# Tuning a minibinder's interface with a DUF2383 protein

The target is a DUF2383 domain-containing protein from *Latilactobacillus sakei*.

Target sequence: MRNQHIQLSAEDYVIQWNRFLEQFIVFETVFSEYTQTSKNITRGKKLVGENLQLLSRYSIKNLAALKRFVEQVHCIEPPSEFSEVHTQLRIVIDHYVQAAEDLIAAIGQHDGAQLLAKLETNRQIQKRQCYKINQLLNHIGTLKAEPISKSG

Starting minibinder: MSERYDEIVERVAEAVDAAGGDRDRLKEAVRRIRAEFDEVSEYAFKGAALVAFDEVRERGGPLPDDHISVFD

The predicted pose of the binder on its target:
């Protein structure tokens, strides 16, 4: 039971992050799928223009949805003992979103080996941010939170 | 990528409106839609559904707060 109207309890903070992570994990697996689909389109060069344009259009929509979704972090108010960890979580999420932007820009601008290299670079950046999120949440004792690292 | 992506977005957005804020009705509707698009990968389907959820939210439609649990 909490009577807080100014500051979240540690329990409420963990609950809010678990809810955020449930949807964040779905976004992460979607971006893993887009990366894999882009690689497959590269193999079928004759049809790549049409398929790549469609993929670009859908990934732009998912990026916009992701950006609106992560703004919900503003609704998470950390207790003072988690203030530093919370700051790092926000930075890590910002880096994840930037990599998603760069990934999708690459889908729309490049072909051949340059596209493949940019896809791989930005996916590795995203995977590293997911690893950091797991490490930060383990630090605050949220061992029941689902790990984000299952994305490919 | 399935050419059916826009169709999934439309079908899921319609399901959100029809469910009227009821998460369990939305879950049932999304499961039925998923079965109609079984050639689409699970994650591509989820990508389209996330777009539909975002679009309904942006226009003030009846998206349940716990809508992501429809994938459970």
């Amino acid at each position: 039971m909490r009577n807080q109207h100014i500051q979240l309890s540690a329990e409420d903070y963990v609950i809010q992050w678990n809810r955020f992570l449930e949807q964040f994990i779905v976004f992460e697996t979607v971006f893993s799928e887009y990366t894999q689909t882009s690689k497959n389109i590269t193999r079928g060069k004759k049809l790549v223009g049409e398929n790549l344009q469609l993929l670009s259009r859908y990934s732009i929509k998912n990026l916009a949805a992701l950006k609106r979704f992560v703004e919900q972090v503003h609704c998470i108010e950390p207790p003072s003992e988690f203030s530093e960890v919370h700051t790092q979580l926000r930075i890590v999420i910002d880096h994840y979103v930037q990599a998603a932007e760069d990934l999708i820009a690459a889908i729309g601008q490049h072909d051949g080996a340059q596209l493949l290299a940019k896809l791989e670079t930005n996916r590795q950046i995203q995977k590293r941010q997911c690893y950091k999120i797991n490490q930060l949440l383990n630090h605050i004792g949220t061992l029941k939170a689902e790990p984000i690292s299952k994305s490919g | 990528m399935s050419e059916r992506y826009d169709e999934i977005v439309e079908r899921v957005a319609e399901a959100v409106d029809a469910a009227g804020g009821d998460r369990d009705r939305l879950k049932e509707a999304v499961r039925r839609i998923r079965a109609e698009f079984d050639e689409v990968s699970e994650y591509a389907f989820k990508g389209a559904a996330l777009v539909a959820f975002d679009e309904v939210r942006e226009r003030g439609g009846p998206l349940p707060d716990d809508h992501i649990s429809v994938f459970d």

All structures and binding outcomes here are in silico predictions, reflecting a model's assessment of the interface rather than measurements.

## The ends of binder helix 3

The first variant applies A44R+E58Q to the starting design, the initial parent. Binder A44 only grazes target E33, while binder E58 lies against target R68 and forms a salt bridge with it. The pair is predicted to stabilize the complex and becomes the parent. R44 reaches target Y34 and pairs with target E50, and Q58 still rests on R68 without the bridge. The arginine's new contacts may outweigh that loss, though neither mutation is tested alone.

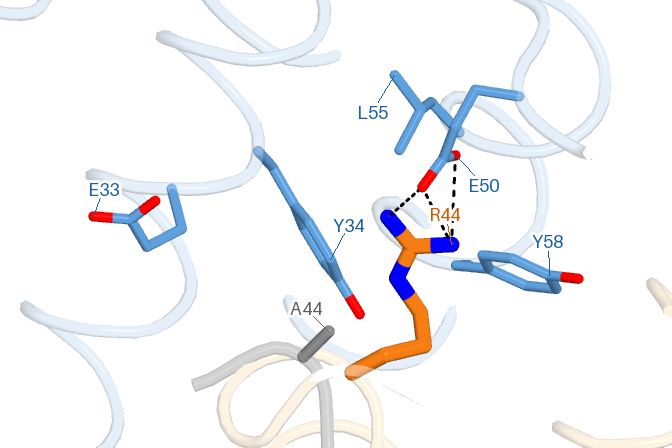
A44R, with the old side chain in gray, the new one in orange, and target E33, Y34, E50, L55 and Y58 in blue. Throughout, dashed lines are the polar contacts of just the one model drawn; the text counts only contacts that most of the models share.

D54Y+I68T changes a helix 3 aspartate that touches target A65 and pairs with R68, plus a helix 4 isoleucine lying against target E22, Q23 and V26. The prediction is a strongly destabilized complex, so the parent stays. The binder shifts, with Y54 meeting target Q23, F27 and F69 and T68 scarcely reaching V26. Giving up both a charge pair and nonpolar packing probably costs more than the ring recovers.

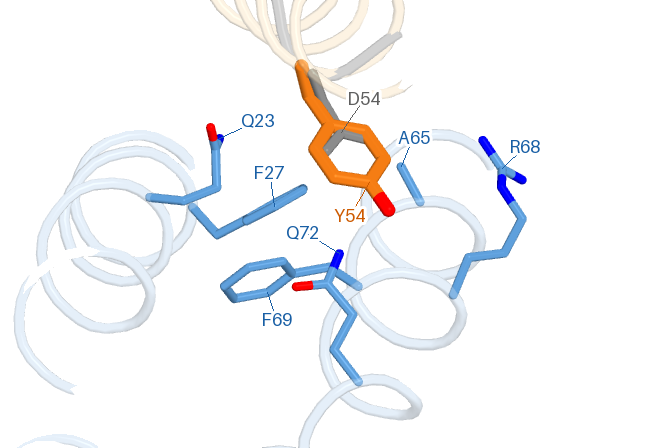
D54Y near target Q23, F27, R68 and F69, with the old binder laid onto the new pose.

In D6Q+Y43K+Q58W, the outgoing D6 on helix 1 forms salt bridges with target R57 and K61, Y43 contacts target T29 and E33, and Q58 touches target R68. This combination is predicted to destabilize the complex severely and is dropped. The binder docks differently: Q6 meets target R128 and Y131, W58 meets target D94, H95 and Q98, and K43 has no lasting partner. These new contacts apparently cannot replace the original interface.

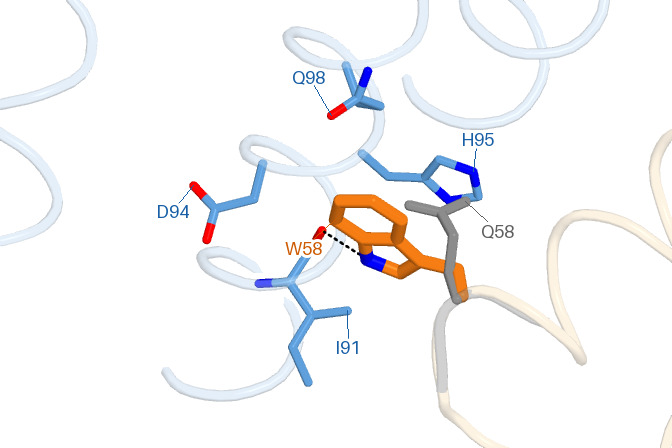
Q58W near target I91, D94, H95 and Q98, with the old binder laid onto the new pose.

D54R+I68P revisits the aspartate paired with target R68 and the isoleucine beside target E22, Q23 and V26. A large destabilization is predicted, and the parent is kept. No reliable pose emerges, so contacts cannot explain the result. On general grounds, arginine could repel R68 and proline could distort helix 4.

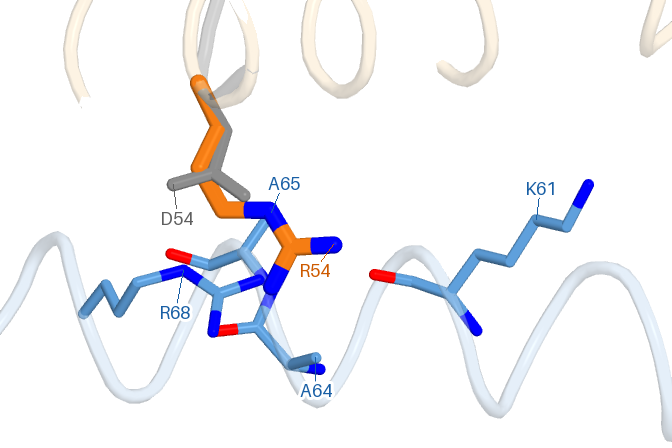
D54R laid onto the parent's pose, beside target K61, A64, A65 and R68.

Y5F+Y43W exchanges two aromatics. In the parent, Y5 leans on target Y58 and hydrogen-bonds to target N62, while Y43 covers target T29 and E33. Together the mutations are predicted to stabilize the complex, and both carry forward. F5 keeps the Y58 contact without the hydrogen bond, W43 rests on E33, and binder R44 loses its packing against target Y34. The contacts offer no clear explanation for the gain.

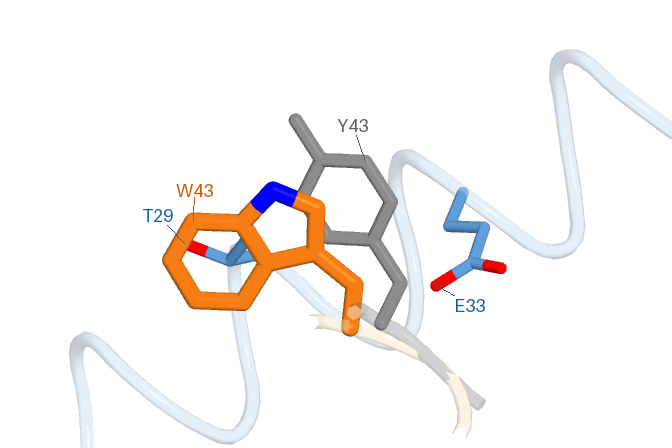
Y43W beside target T29 and E33.

## The center, around target Y58 and N62

Next comes G47A+V51H+Q58Y, all on helix 3. The G47 backbone hydrogen-bonds to target N62, V51 sits against target K61 and N62, and Q58 touches target R68. The variant is predicted to destabilize the complex sharply and is set aside. The pose shifts, none of the new residues holds a steady contact, and the salt bridges to target R57 and E50 disappear. The bulky rings may fit poorly, especially polar histidine in valine's place.

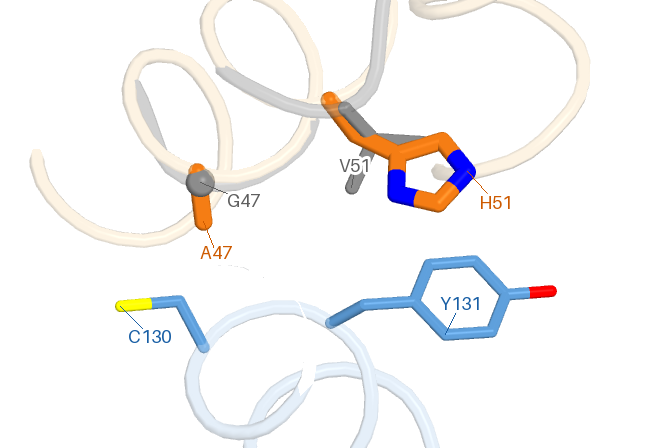
V51H and G47A with target C130 and Y131, the old binder laid onto the new pose.

G47A+A48L+V51I changes the same glycine and valine beside target N62, along with A48, which has no lasting target contact. Stabilization of the complex is predicted, making this the new parent. A47 keeps the backbone bond and adds target V30, L48 reaches target Y58, and I51 retains K61 and N62. Binder S2 and D6 also gain contacts with Y58, although D6 loses its bridge to K61. Added nonpolar bulk plausibly fills the center better. Since alanine is accommodated here, it is unlikely to explain the previous result alone.

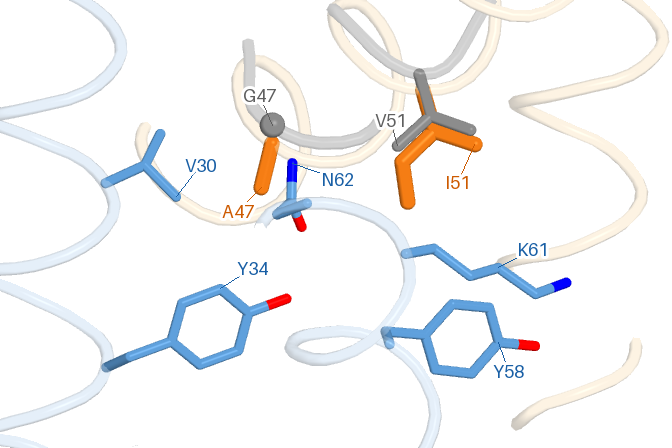
V51I and G47A among target V30, Y34, Y58, K61 and N62.

S2T+R57K alters binder S2, which touches target Y58 and shares a backbone hydrogen bond with it, and binder R57, which has no steady target partner. Predicted stability is essentially unchanged, and the parent stays. T2 preserves the hydrogen bond but not the packing, and K57 remains unengaged. These conservative swaps seem to disturb little that matters.

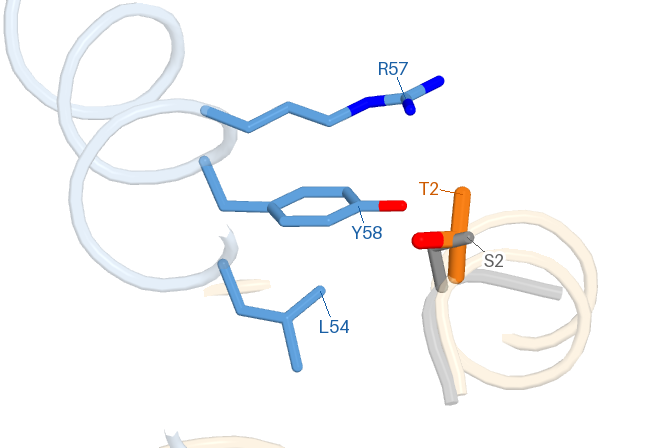
S2T beside target L54, R57 and Y58.

With I51V+D54L, the affected contacts are those of I51 with target K61 and N62, and of D54 with target A65 and R68. The pair is predicted to destabilize the complex greatly and is discarded. The binder cannot be placed with confidence. Because valine served at position 51 in earlier parents, suspicion falls mainly on leucine, which resembles aspartate in shape but cannot form its salt bridge.

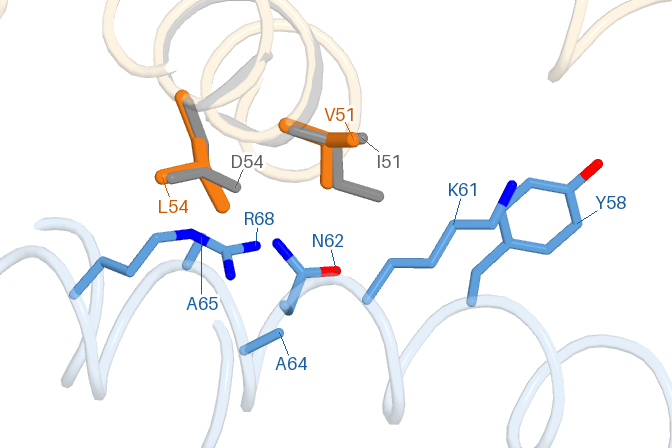
D54L and I51V laid onto the parent's pose, near target K61, N62, A65 and R68.

## The target Y34 patch and neighboring packing sites

W43Y+R44M+A47G reworks the start of helix 3. In the current parent, W43 spans target E33, Y34, T37 and E50. R44 packs against and hydrogen-bonds to Y34 while pairing with E50, and A47 contacts target V30 and N62. The mutations are predicted to destabilize the complex and are not kept. Y43 covers only target T29 and E33, M44 touches Y34 without either polar interaction, and G47 loses V30. Reduced packing and the missing charge could both contribute.

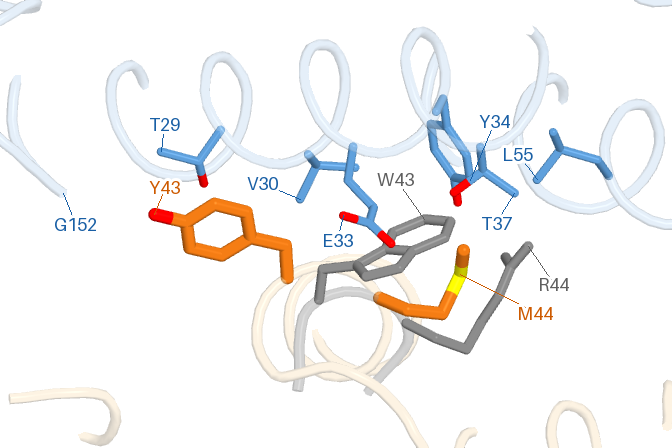
W43Y and R44M near target T29, V30, E33, Y34 and T37.

F5V+I51L+R57H replaces the ring against target L54 and Y58, the isoleucine against target K61 and N62, and the binder's unengaged R57. The complex is predicted to be destabilized, leaving the parent in place. V5 reaches only Y58, L51 keeps both partners, and H57 finds none. Binder S2, W43 and R44 also lose some packing. Shrinking position 5 is a plausible cause, though altered branching at 51 may matter too.

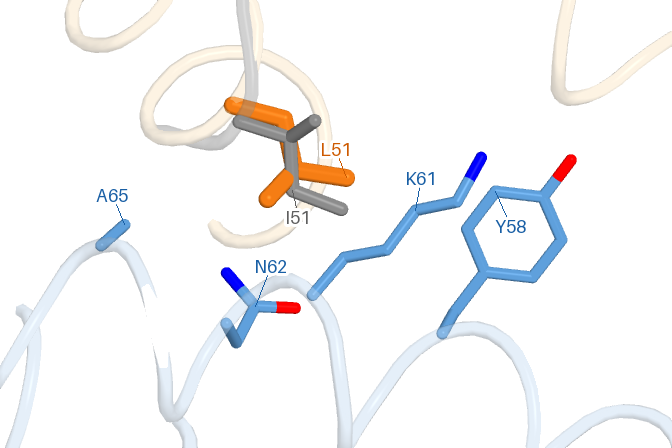
I51L beside target Y58, K61, N62 and A65.

In K46F+D54Q, the lysine just brushes target V30, while the aspartate contacts target A65 and bridges to R68. Marked destabilization is predicted, and the variant is dropped. There is no dependable pose to inspect. Glutamine is polar but neutral, so the result fits a need for negative charge at 54, although the added phenylalanine could also be responsible.

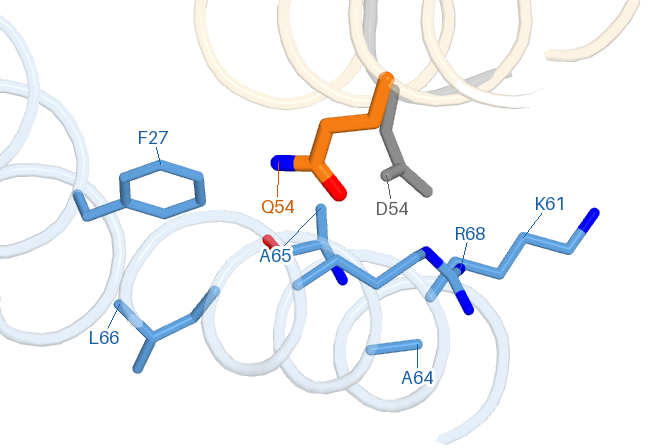
D54Q laid onto the parent's pose, near target F27, K61, A65 and R68.

R44K+A47V changes the arginine that engages target Y34 and E50 and the alanine beside target V30 and N62. This pair is predicted to destabilize the complex strongly, so the parent remains. K44 keeps the E50 bridge but loses Y34. V47 touches V30 and N62 but lacks the backbone hydrogen bond. Branched valine may wedge the helices apart, and lysine lacks the flat guanidinium group that suits a tyrosine neighbor.

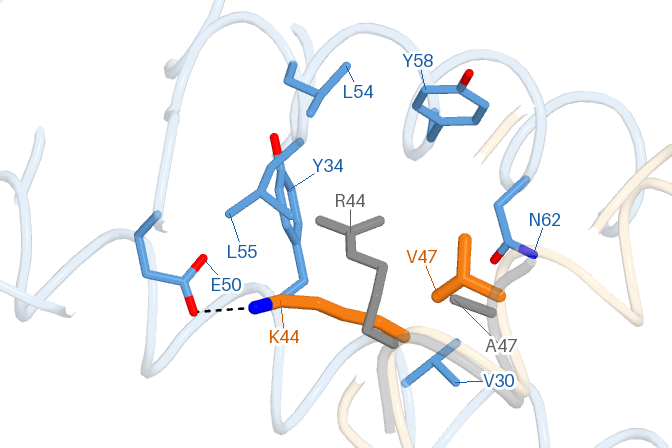
A47V and R44K among target V30, Y34, E50 and N62.

## Along target V26 and V30

S41A+A47G combines a loop serine, which has no steady target contact in this parent, with the alanine touching target V30 and N62. Predicted stability hardly moves, and the parent is retained. A41 stays unengaged, while G47 gives up V30 but keeps the backbone bond to N62. The alanine's methyl group appears dispensable.

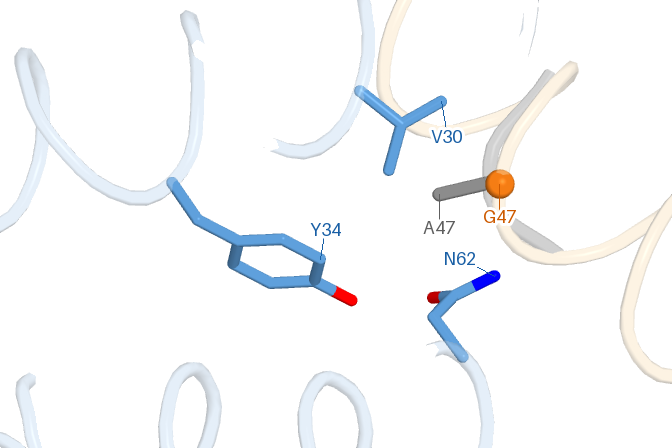
A47G beside target V30, Y34 and N62.

A47G+R57M again removes the methyl facing target V30, this time also replacing the unengaged binder R57. The predicted effect is about neutral, and neither mutation is adopted. G47 holds its bond to target N62, M57 makes no steady contact, and binder W43 slips off target T37. Glycine's repeated tolerance suggests that the cost of W43Y+R44M+A47G comes mostly from positions 43 or 44.

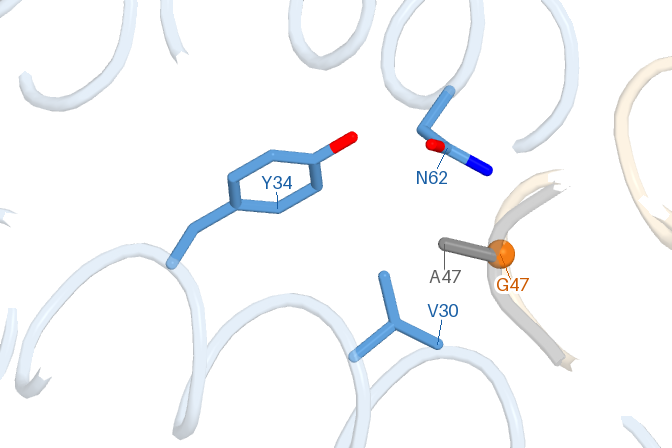
A47G with target V30, Y34 and N62 around it.

W43Q+K46V replaces the tryptophan spanning target E33, Y34, T37 and E50 and the lysine skimming target V30. The complex is predicted to be about as stable as before, so the parent stands. Q43 contacts only E33, and V46 grazes target V26 and V30. Binder R44 trades its hydrogen bond to Y34 for a bridge to E33, and binder A47 gains Y34, perhaps offsetting the lost ring.

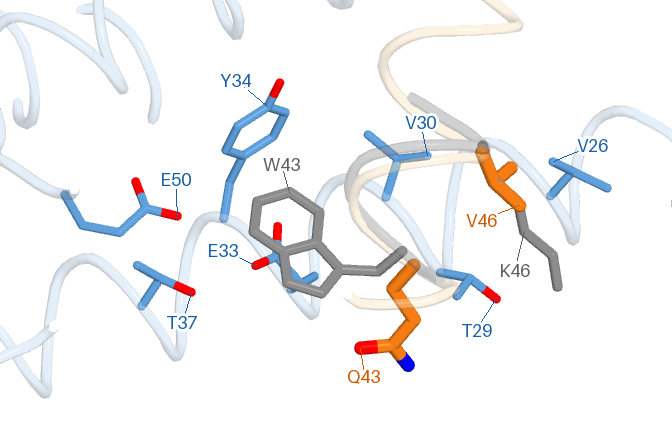
W43Q and K46V near target V26, V30, E33, Y34, T37 and E50.

F5H+L50D changes the phenylalanine against target L54 and Y58 and the helix 3 leucine against target V26 and F27. It is predicted to destabilize the complex heavily and is rejected. No trustworthy pose is available. Burying aspartate against nonpolar side chains would probably be costly, and histidine may also be a poor substitute for the more hydrophobic ring.

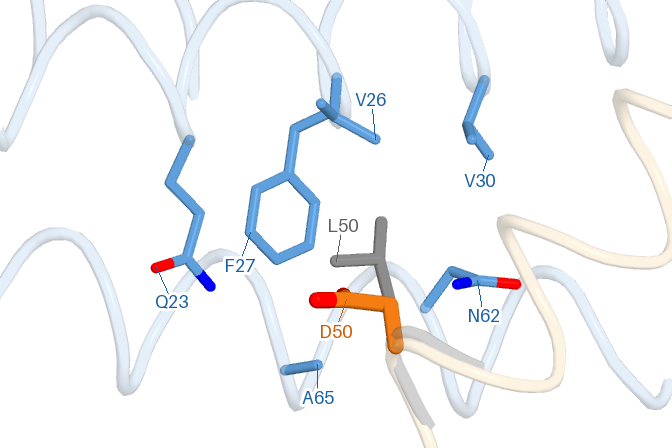
L50D laid onto the parent's pose, near target Q23, V26, F27 and V30.

## The whole interface

The best design carries Y5F+Y43W+A44R+G47A+A48L+V51I+E58Q. Together these mutations are predicted to stabilize the complex greatly relative to the start, with a confidently modelled interface.

Final sequence: MSERFDEIVERVAEAVDAAGGDRDRLKEAVRRIRAEFDEVSEWRFKALALIAFDEVRQRGGPLPDDHISVFD

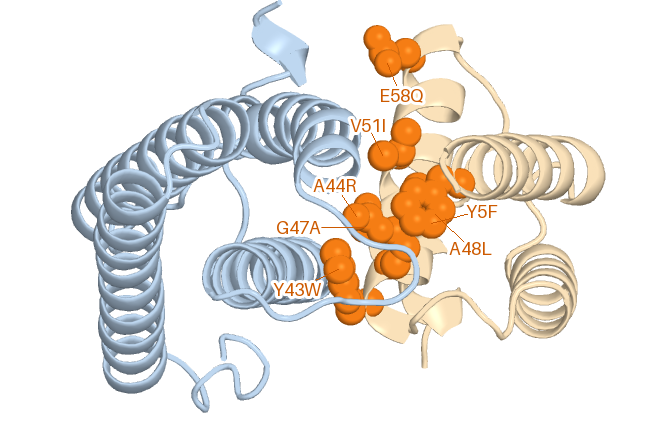
The final complex, with the target in pale blue, the binder in pale orange and side chains that differ from the start as orange spheres.

The predictions favor a nonpolar center on binder helix 3: L48 against target Y58, L50 against target V26 and F27, and I51 against target K61 and N62. Binder F5 extends this packing to target L54 and Y58, while binder I68 and F71 cover target V26. Position 47 appears to need a small residue, alanine or glycine, that lets the backbone hydrogen-bond to N62.

Around that center, the predictions favor complementary charges: binder R44 with target E50 and neighboring Y34, binder D6 with target R57, and binder D54 with target R68. Every variant replacing D54 is predicted to be far less stable, though each carries a second mutation. Binder positions 2, 41, 43 and 57 look more forgiving.

The changes to avoid, all inferred from combined mutations, are removing the acid at 54, placing a charge at 50, crowding 47 with valine or 51 with histidine, and giving up the arginine at 44 or the hydrophobic ring at 5.